# Fitting a nanobody to endoribonuclease YbeY

An aspartate sits on a strand of endoribonuclease YbeY from Saganbacteria, among aromatic and aliphatic neighbors. In the starting nanobody, two consecutive CDR2 residues made backbone hydrogen bonds to it. All structures and effects described here came from a prediction model, and real binding may differ.

Target sequence: MGMMKIFLNNKGQKNSQEEKIAGEEIKKEILKVLKTHKTEGELSITFGDGELLRKINKKYRKKNKTTDVLSFNLGDEKKIMGDIYISIPAAKKQAKEYNVSLKDELLRLAEHGTLHVLGYTHKEMGL

Starting nanobody: QVQLQESGGGLVQAGGSLRLSCAASGNTENDLYSGWYRQAPGKEREFVAAILGFILTEYADSVKGRFTISRDNAKNTVYLQMNSLKPEDTAVYYCASGNGKYWGQGTQVTVSS

Co-folded model of the target and the binder:
Amino acid sequence: MGMMKIFLNNKGQKNSQEEKIAGEEIKKEILKVLKTHKTEGELSITFGDGELLRKINKKYRKKNKTTDVLSFNLGDEKKIMGDIYISIPAAKKQAKEYNVSLKDELLRLAEHGTLHVLGYTHKEMGL
Amino acid sequence: QVQLQESGGGLVQAGGSLRLSCAASGNTENDLYSGWYRQAPGKEREFVAAILGFILTEYADSVKGRFTISRDNAKNTVYLQMNSLKPEDTAVYYCASGNGKYWGQGTQVTVSS
Repeated sequence: MGMMKIFLNNKGQKNSQEEKIAGEEIKKEILKVLKTHKTEGELSITFGDGELLRKINKKYRKKNKTTDVLSFNLGDEKKIMGDIYISIPAAKKQAKEYNVSLKDELLRLAEHGTLHVLGYTHKEMGL
Repeated sequence: QVQLQESGGGLVQAGGSLRLSCAASGNTENDLYSGWYRQAPGKEREFVAAILGFILTEYADSVKGRFTISRDNAKNTVYLQMNSLKPEDTAVYYCASGNGKYWGQGTQVTVSS
């Protein structure tokens, strides 16, 4: 059987120790979700700032505005492959609004992006 | 600790092509942010191309449409395909990863008229 790999990247944000620990916990939780669907694949999760999300949204979605999470399904019926981009500033704002920890909000966004990748694996990729 | 090794440089005629490779070794599994930079003699090092994750690529304006960055994670390798080369592309090309934390030793690209 193949392997599930999750890559964590940072662009435009400096990692605090708390954010680094949260990323590894998020990786563990996302692996649990992925194991129930396929035995092989790769997922990239990038934590960035609002400008990164705006650039991606403009380039690939034709929307010149920022957002909290973007996900791209690049896989097929046999293999998961996808990119997830999460705005740390948006997550911080939403954690305050929802009265939850930053970690819990980052996990919620990552799970949401993962579900979109899994759904887009069964559909045409919308790049 | 990540070590980066560039290869694929050399001498080529203008209009020709080269493909650079950047092989990564060590503790590489958490970083899909890689890039290529170049430095000509007497000039500052400049950005050429970057890839973040699987789809997000960025290029310097001077190389758009001629250069392509790509990734093969099974080989821990990032590539720079350089087409339609010009004498102005002559430089030492460096790969970087970890958002600039790790650098290779560079590979010379020389484009003759």

Numbering is sequential along each chain, with no antibody scheme. The aspartate is the target's Asp83, and its binder partners were Phe54 and Ile55. Each mutant was compared with the reference, the best design so far, which at first was the starting nanobody.

## CDR1 and the tip of CDR2

Swapping the binder's Asp31 to Lys and Tyr33 to Gln rendered it far less sticky in the prediction. Asp31 had only grazed target Phe7, Leu8 and Asn9, whereas Tyr33 had packed against and hydrogen-bonded to target Lys11. The mutant had no reliable pose. Losing the ring and adding positive charge near a lysine may both have hurt.

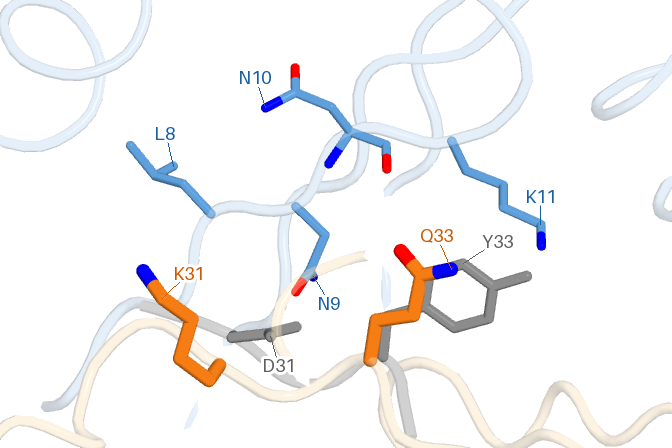
Tyr33 to Gln and Asp31 to Lys beside target Leu8 through Lys11, with old side chains gray, new ones orange and target residues blue. Only one of the repeated predictions is pictured each time, with dashes for its possible hydrogen bonds; only those that persist from model to model count as bonds in the text.

Glu29 to Asp with Ile55 to Phe, compared with the reference, produced looser predicted binding. Position 29 lost a faint touch on target Phe7. Phe55 still packed against target Tyr60, Phe72, Leu74 and Asp83, but the backbone hydrogen bonds to Tyr60 and Asp83 vanished, as did binder Phe54's contact with Leu74. The larger ring may have displaced the loop.

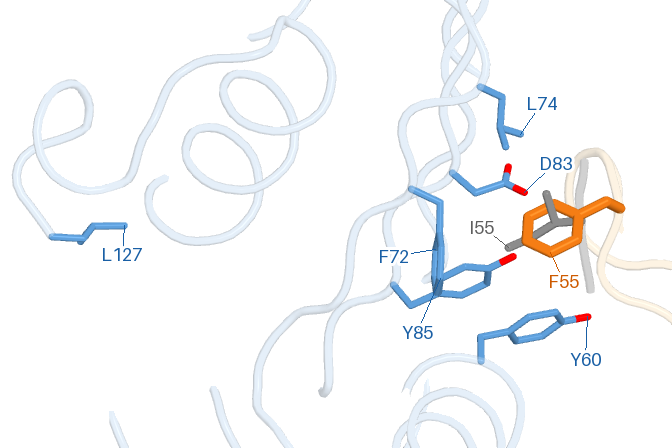
Ile55 to Phe among target Tyr60, Phe72, Leu74 and Asp83.

As for Tyr33 to Phe with Phe54 to Gly, the binder was predicted to bind much worse. No convincing pose remained. Phe54 had lain across target Glu42, Leu43, Ser44, Leu74 and Met81 through Asp83, a surface glycine cannot cover. Position 33 also lost its hydroxyl, so the blame could not be divided.

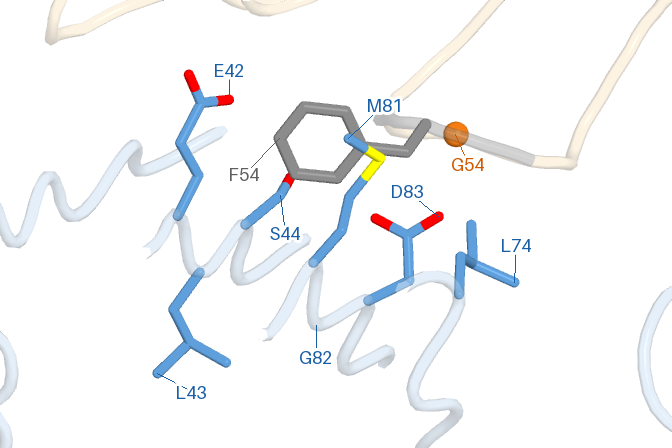
Phe54 to Gly by target Glu42 through Ser44, Leu74 and Met81 through Asp83.

Glu29 to Phe and Leu32 to Phe made the modelled binder far less sticky. Glu29 had been marginal, but Leu32 had rested on target Phe7 and made a backbone hydrogen bond to Asn9. The mutant could not be placed with confidence, perhaps because two new rings disturbed how CDR1 met this strand.

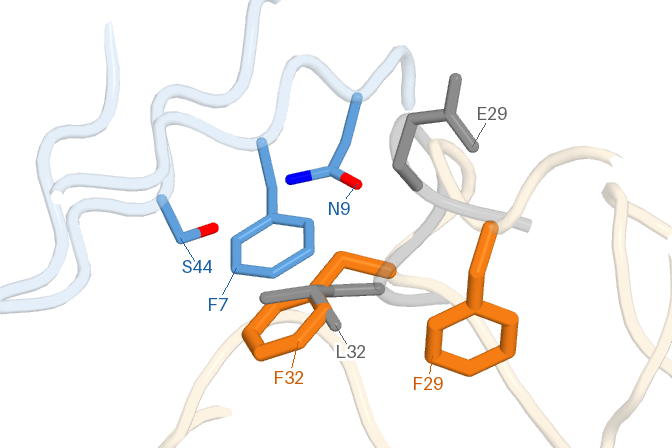
Leu32 to Phe and Glu29 to Phe near target Phe7, Asn9 and Ser44.

## Around the target's Phe7 to Lys11 strand

Asp31 to Ser with Gly100 to Asn gave predicted binding about equivalent to the reference. The small serine turned a glancing contact into a hydrogen bond with target Asn9, and binder Asn30 paired backbone to backbone with target Leu8. Position 100, in CDR3, made no lasting contact in either form. The new bonds brought no net gain, and neither swap was kept.

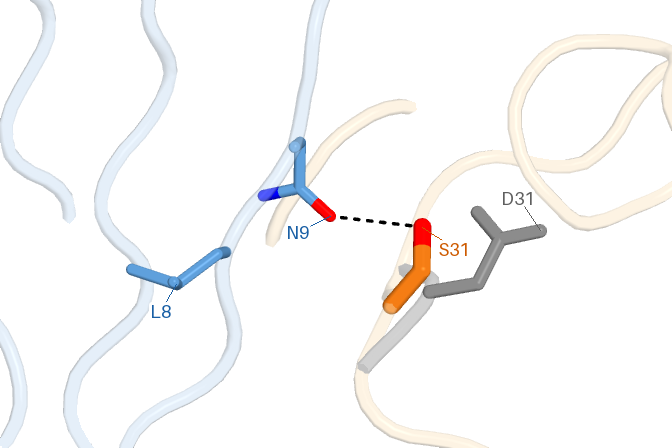
Asp31 to Ser beside target Leu8 and Asn9.

With Glu29 to Tyr and Tyr33 to His, the binder was expected to bind worse. Its pose was uncertain. Histidine retains a ring but has less reach than tyrosine, so it may have served target Lys11 poorly, although the bulkier residue 29 could also have contributed.

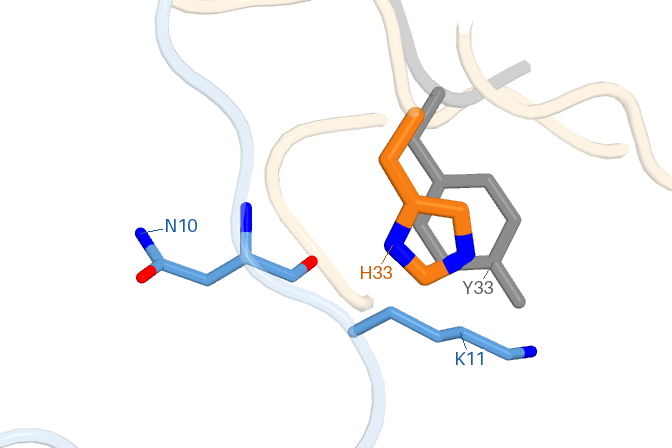
Tyr33 to His near target Asn10 and Lys11.

Leu32 to Phe and Leu52 to Phe left the binder far less sticky in the model. The binder's Leu52 had nestled against target Asn9, Lys11 and Thr46, with a backbone hydrogen bond to Tyr85. No dependable pose emerged. Both leucines bordered Asn9, so enlarging them together may have crowded the strand.

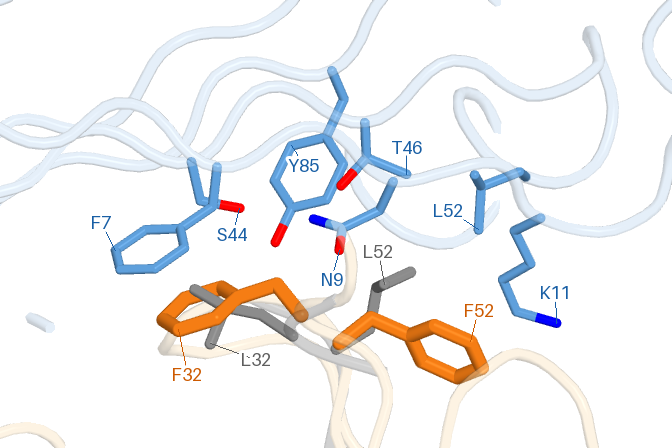
Binder Leu52 to Phe and Leu32 to Phe around target Phe7, Asn9, Lys11, Thr46 and Tyr85.

Leu32 to Phe with Asn99 to Asp produced looser computed binding than the reference. This time Phe32 kept the contacts with target Phe7 and Asn9 and added Ser44, so a ring could fit here. However, position 99 lost its light touch on target Asn10, and binder Leu56 came off target Tyr85. Extra packing in one place came with losses elsewhere.

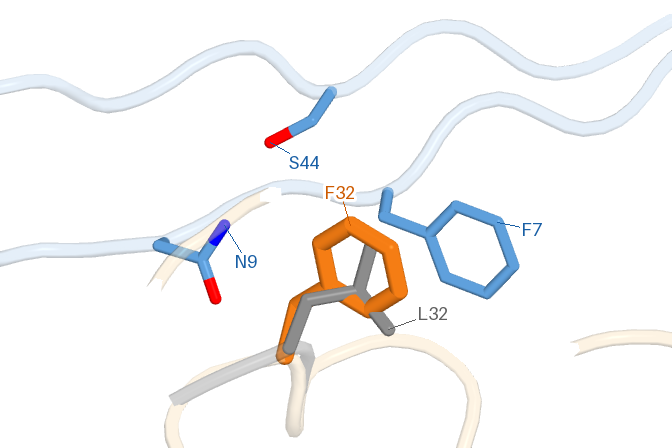
Leu32 to Phe against target Phe7, Asn9 and Ser44.

## The flanks of the CDR2 tip and neighboring loops

As for Asn30 to Lys with Gly53 to Ser, predicted binding ended up much worse. Asn30 had brushed target Leu8, and Gly53 had lain close to target Asn9, Ser44 and Asp83. The mutant found no clear pose. Glycine takes little room and permits unusual backbone turns, either of which may have mattered here.

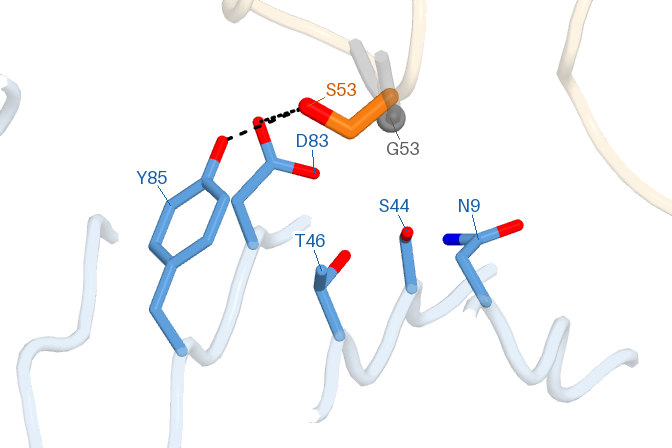
Gly53 to Ser near target Asn9, Ser44, Thr46, Asp83 and Tyr85.

Asp31 to Met and Leu56 to Lys rendered the binder far less sticky by prediction. Leu56 had packed against target Ile56 and Tyr85, and the mutant lacked a trustworthy pose. Lysine would bring a charge to that greasy patch, close to target Lys59, though the methionine's share was unknown.

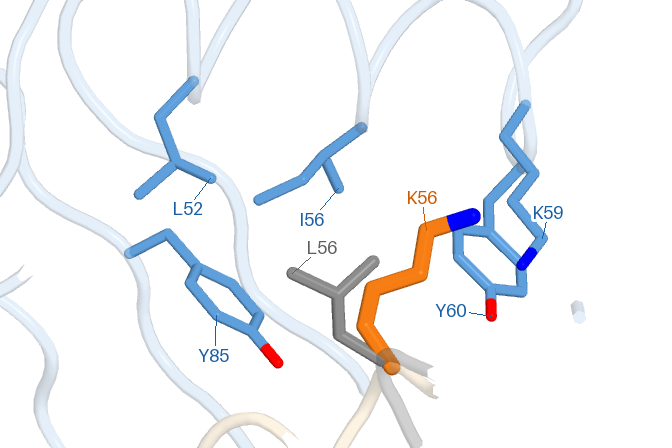
Leu56 to Lys, overlaid on the reference pose, by target Leu52, Ile56, Lys59, Tyr60 and Tyr85.

Glu29 to Arg with Gly53 to Asp produced much looser predicted binding. The model could not settle on a pose. Beyond reversing a peripheral charge, this mutant put a carboxylate where glycine had approached the target's Asp83, inviting both crowding and repulsion.

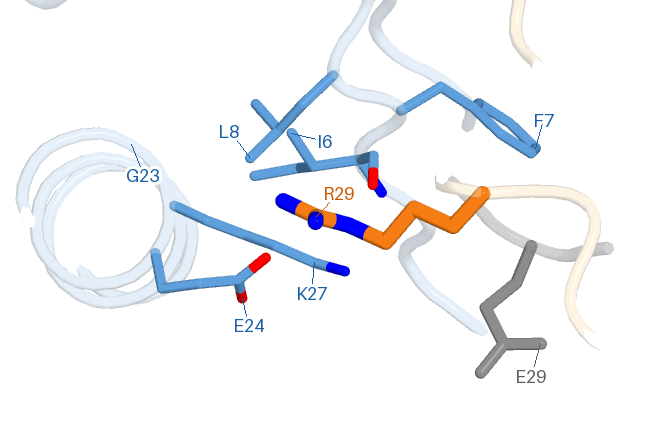
Glu29 to Arg, overlaid on the reference pose, near target Phe7, Leu8, Glu24 and Lys27.

With Leu52 to His and Asn99 to His, the binder was computed to bind much worse. Again there was no firm pose. Asn99 had scarcely met target Asn10, making position 52 the likelier cause: a flat, polar ring may fit between target Asn9, Lys11 and Thr46 less well than leucine.

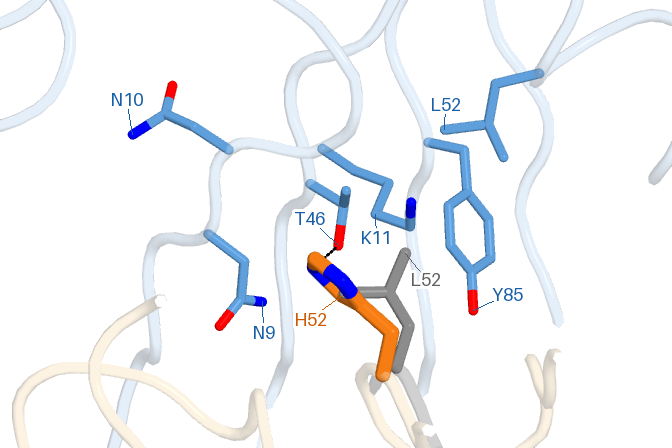
Binder Leu52 to His among target Asn9, Lys11, Thr46 and Tyr85.

## The target's Leu52 to Tyr60 helix and the interface rim

Asp31 to Ser and Leu56 to Tyr made the modelled binder stickier. Tyr56 kept leucine's contacts with target Ile56 and Tyr85 and spread onto Leu52, Lys55, Lys59 and Tyr60. A broad ring suits such a surface, where lysine stems offer packing too. Binder Leu52 reached target Leu52, binder Glu58 formed a salt bridge with target Lys55, and binder Asn30 bonded to the backbone of target Leu8.

Ser31 only grazed the target and had brought no gain in its earlier pairing, which pointed to the tyrosine without proving it. Both swaps entered the reference.

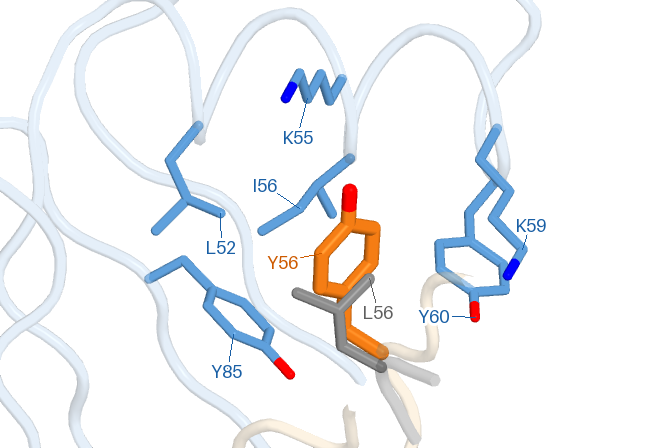
Leu56 to Tyr against target Leu52, Lys55, Ile56, Lys59, Tyr60 and Tyr85.

Glu29 to Asp with Lys101 to Glu, compared with this new reference, produced tighter predicted binding. Neither position held a steady target contact before or after, so contacts did not explain the gain. A more negative binder might suit the lysine-rich site, but that is conjecture. Both swaps were carried forward.

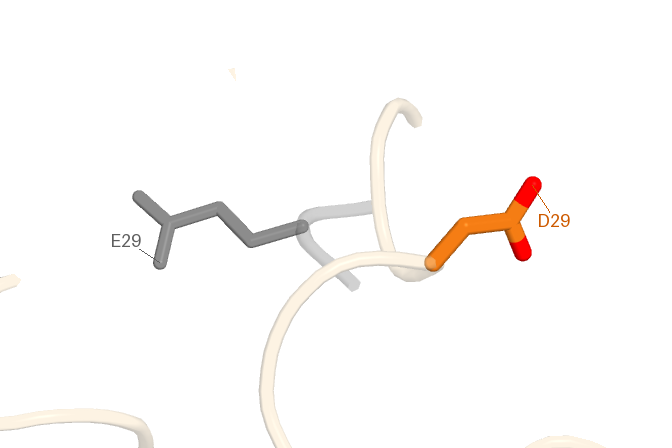
Glu29 to Asp, with the earlier binder overlaid on the new pose and no target residue close enough to draw.

As for Tyr56 to Phe with Asn99 to Phe, the binder was predicted to bind worse. In the updated reference, Tyr56 lay against target Leu52, Ile56, Lys59 and Tyr85. Phe56 kept the first three and added Lys55 and Tyr60, but left Tyr85. Phe99 went from a slight touch to packing on target Asn9, Asn10 and Lys11. The missing hydroxyl or the bulkier CDR3 may have outweighed the added packing.

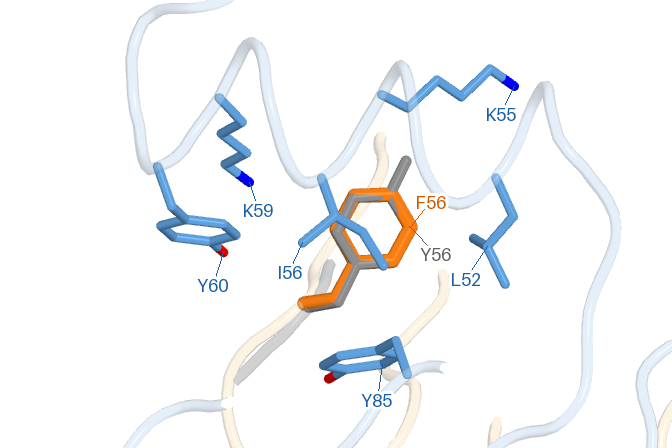
Tyr56 to Phe by target Leu52, Lys55, Ile56, Lys59, Tyr60 and Tyr85.

Asp29 to Glu and Tyr56 to Leu rendered the binder far less sticky in the prediction. Position 29 stayed clear of the target, while Leu56 reached only target Ile56 and Tyr85. Binder Leu52 lost its backbone hydrogen bond to Tyr85, and binder Thr57 lost its bonds to target Lys59. New packing between binder Asn99 and target Asn10 did not compensate.

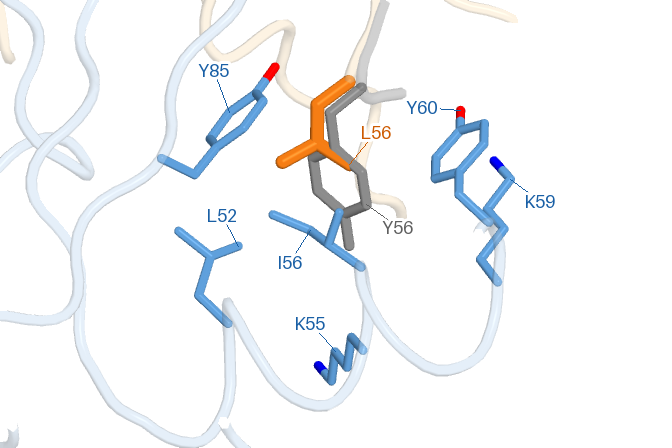
Tyr56 to Leu near target Leu52, Ile56, Lys59 and Tyr85.

Asp29 to Phe with Tyr56 to Leu produced much looser expected binding than the reference. Phe29 merely skimmed target Phe7, and Leu56 again covered only target Ile56 and Tyr85. The contact between the two chains' Leu52 residues disappeared, along with binder Glu58's salt bridge to target Lys55. Both returns to leucine suggested that tyrosine helped seat the surrounding loop.

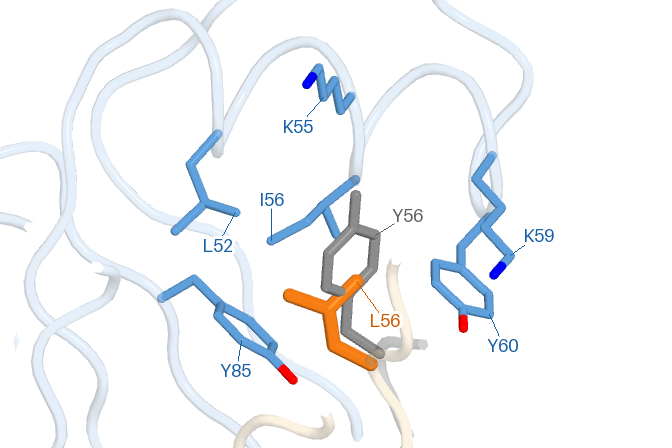
Tyr56 to Leu beside target Leu52, Lys55, Ile56 and Tyr85.

## What this target wants

The best design carried Glu29 to Asp, Asp31 to Ser, Leu56 to Tyr and Lys101 to Glu. It was predicted to bind far better than the start, with moderate confidence in its interface.

Final nanobody: QVQLQESGGGLVQAGGSLRLSCAASGNTDNSLYSGWYRQAPGKEREFVAAILGFIYTEYADSVKGRFTISRDNAKNTVYLQMNSLKPEDTAVYYCASGNGEYWGQGTQVTVSS

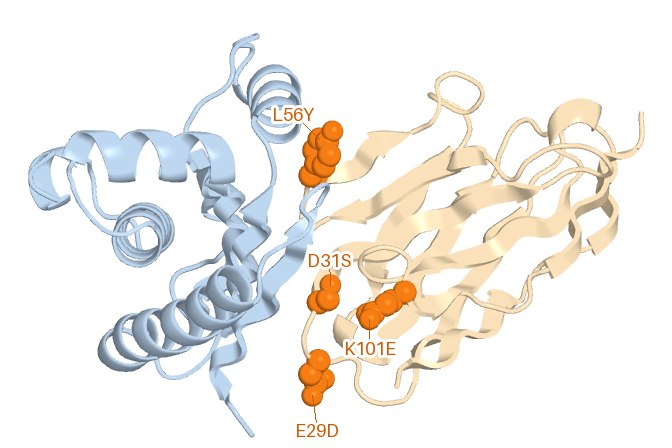
The final complex, with the target pale blue, the binder pale orange and side chains that differ from the start as orange spheres.

The predictions favored an interface carried by CDR2: leucine at 52, glycine at 53, phenylalanine at 54 across the target's strands, and isoleucine at 55, preserving backbone bonds to target Tyr60 and Asp83. They favored tyrosine at 56, bridging the target's helix and Tyr85, with binder Thr57 and Glu58 engaging target Lys59 and Lys55. In CDR1, Asn30, Leu32 and Tyr33 held the target's Phe7 to Lys11 strand. Serine at 31 was tolerated, and acidic residues at 29 and 101 were favored together without direct contact.

The predictions argued against rings at binder positions 32, 52 and 55, side chains at 53, stripping the ring from 54, replacing Tyr33, and leucine or lysine at 56. Because every mutant carried paired swaps, these preferences remain inferences.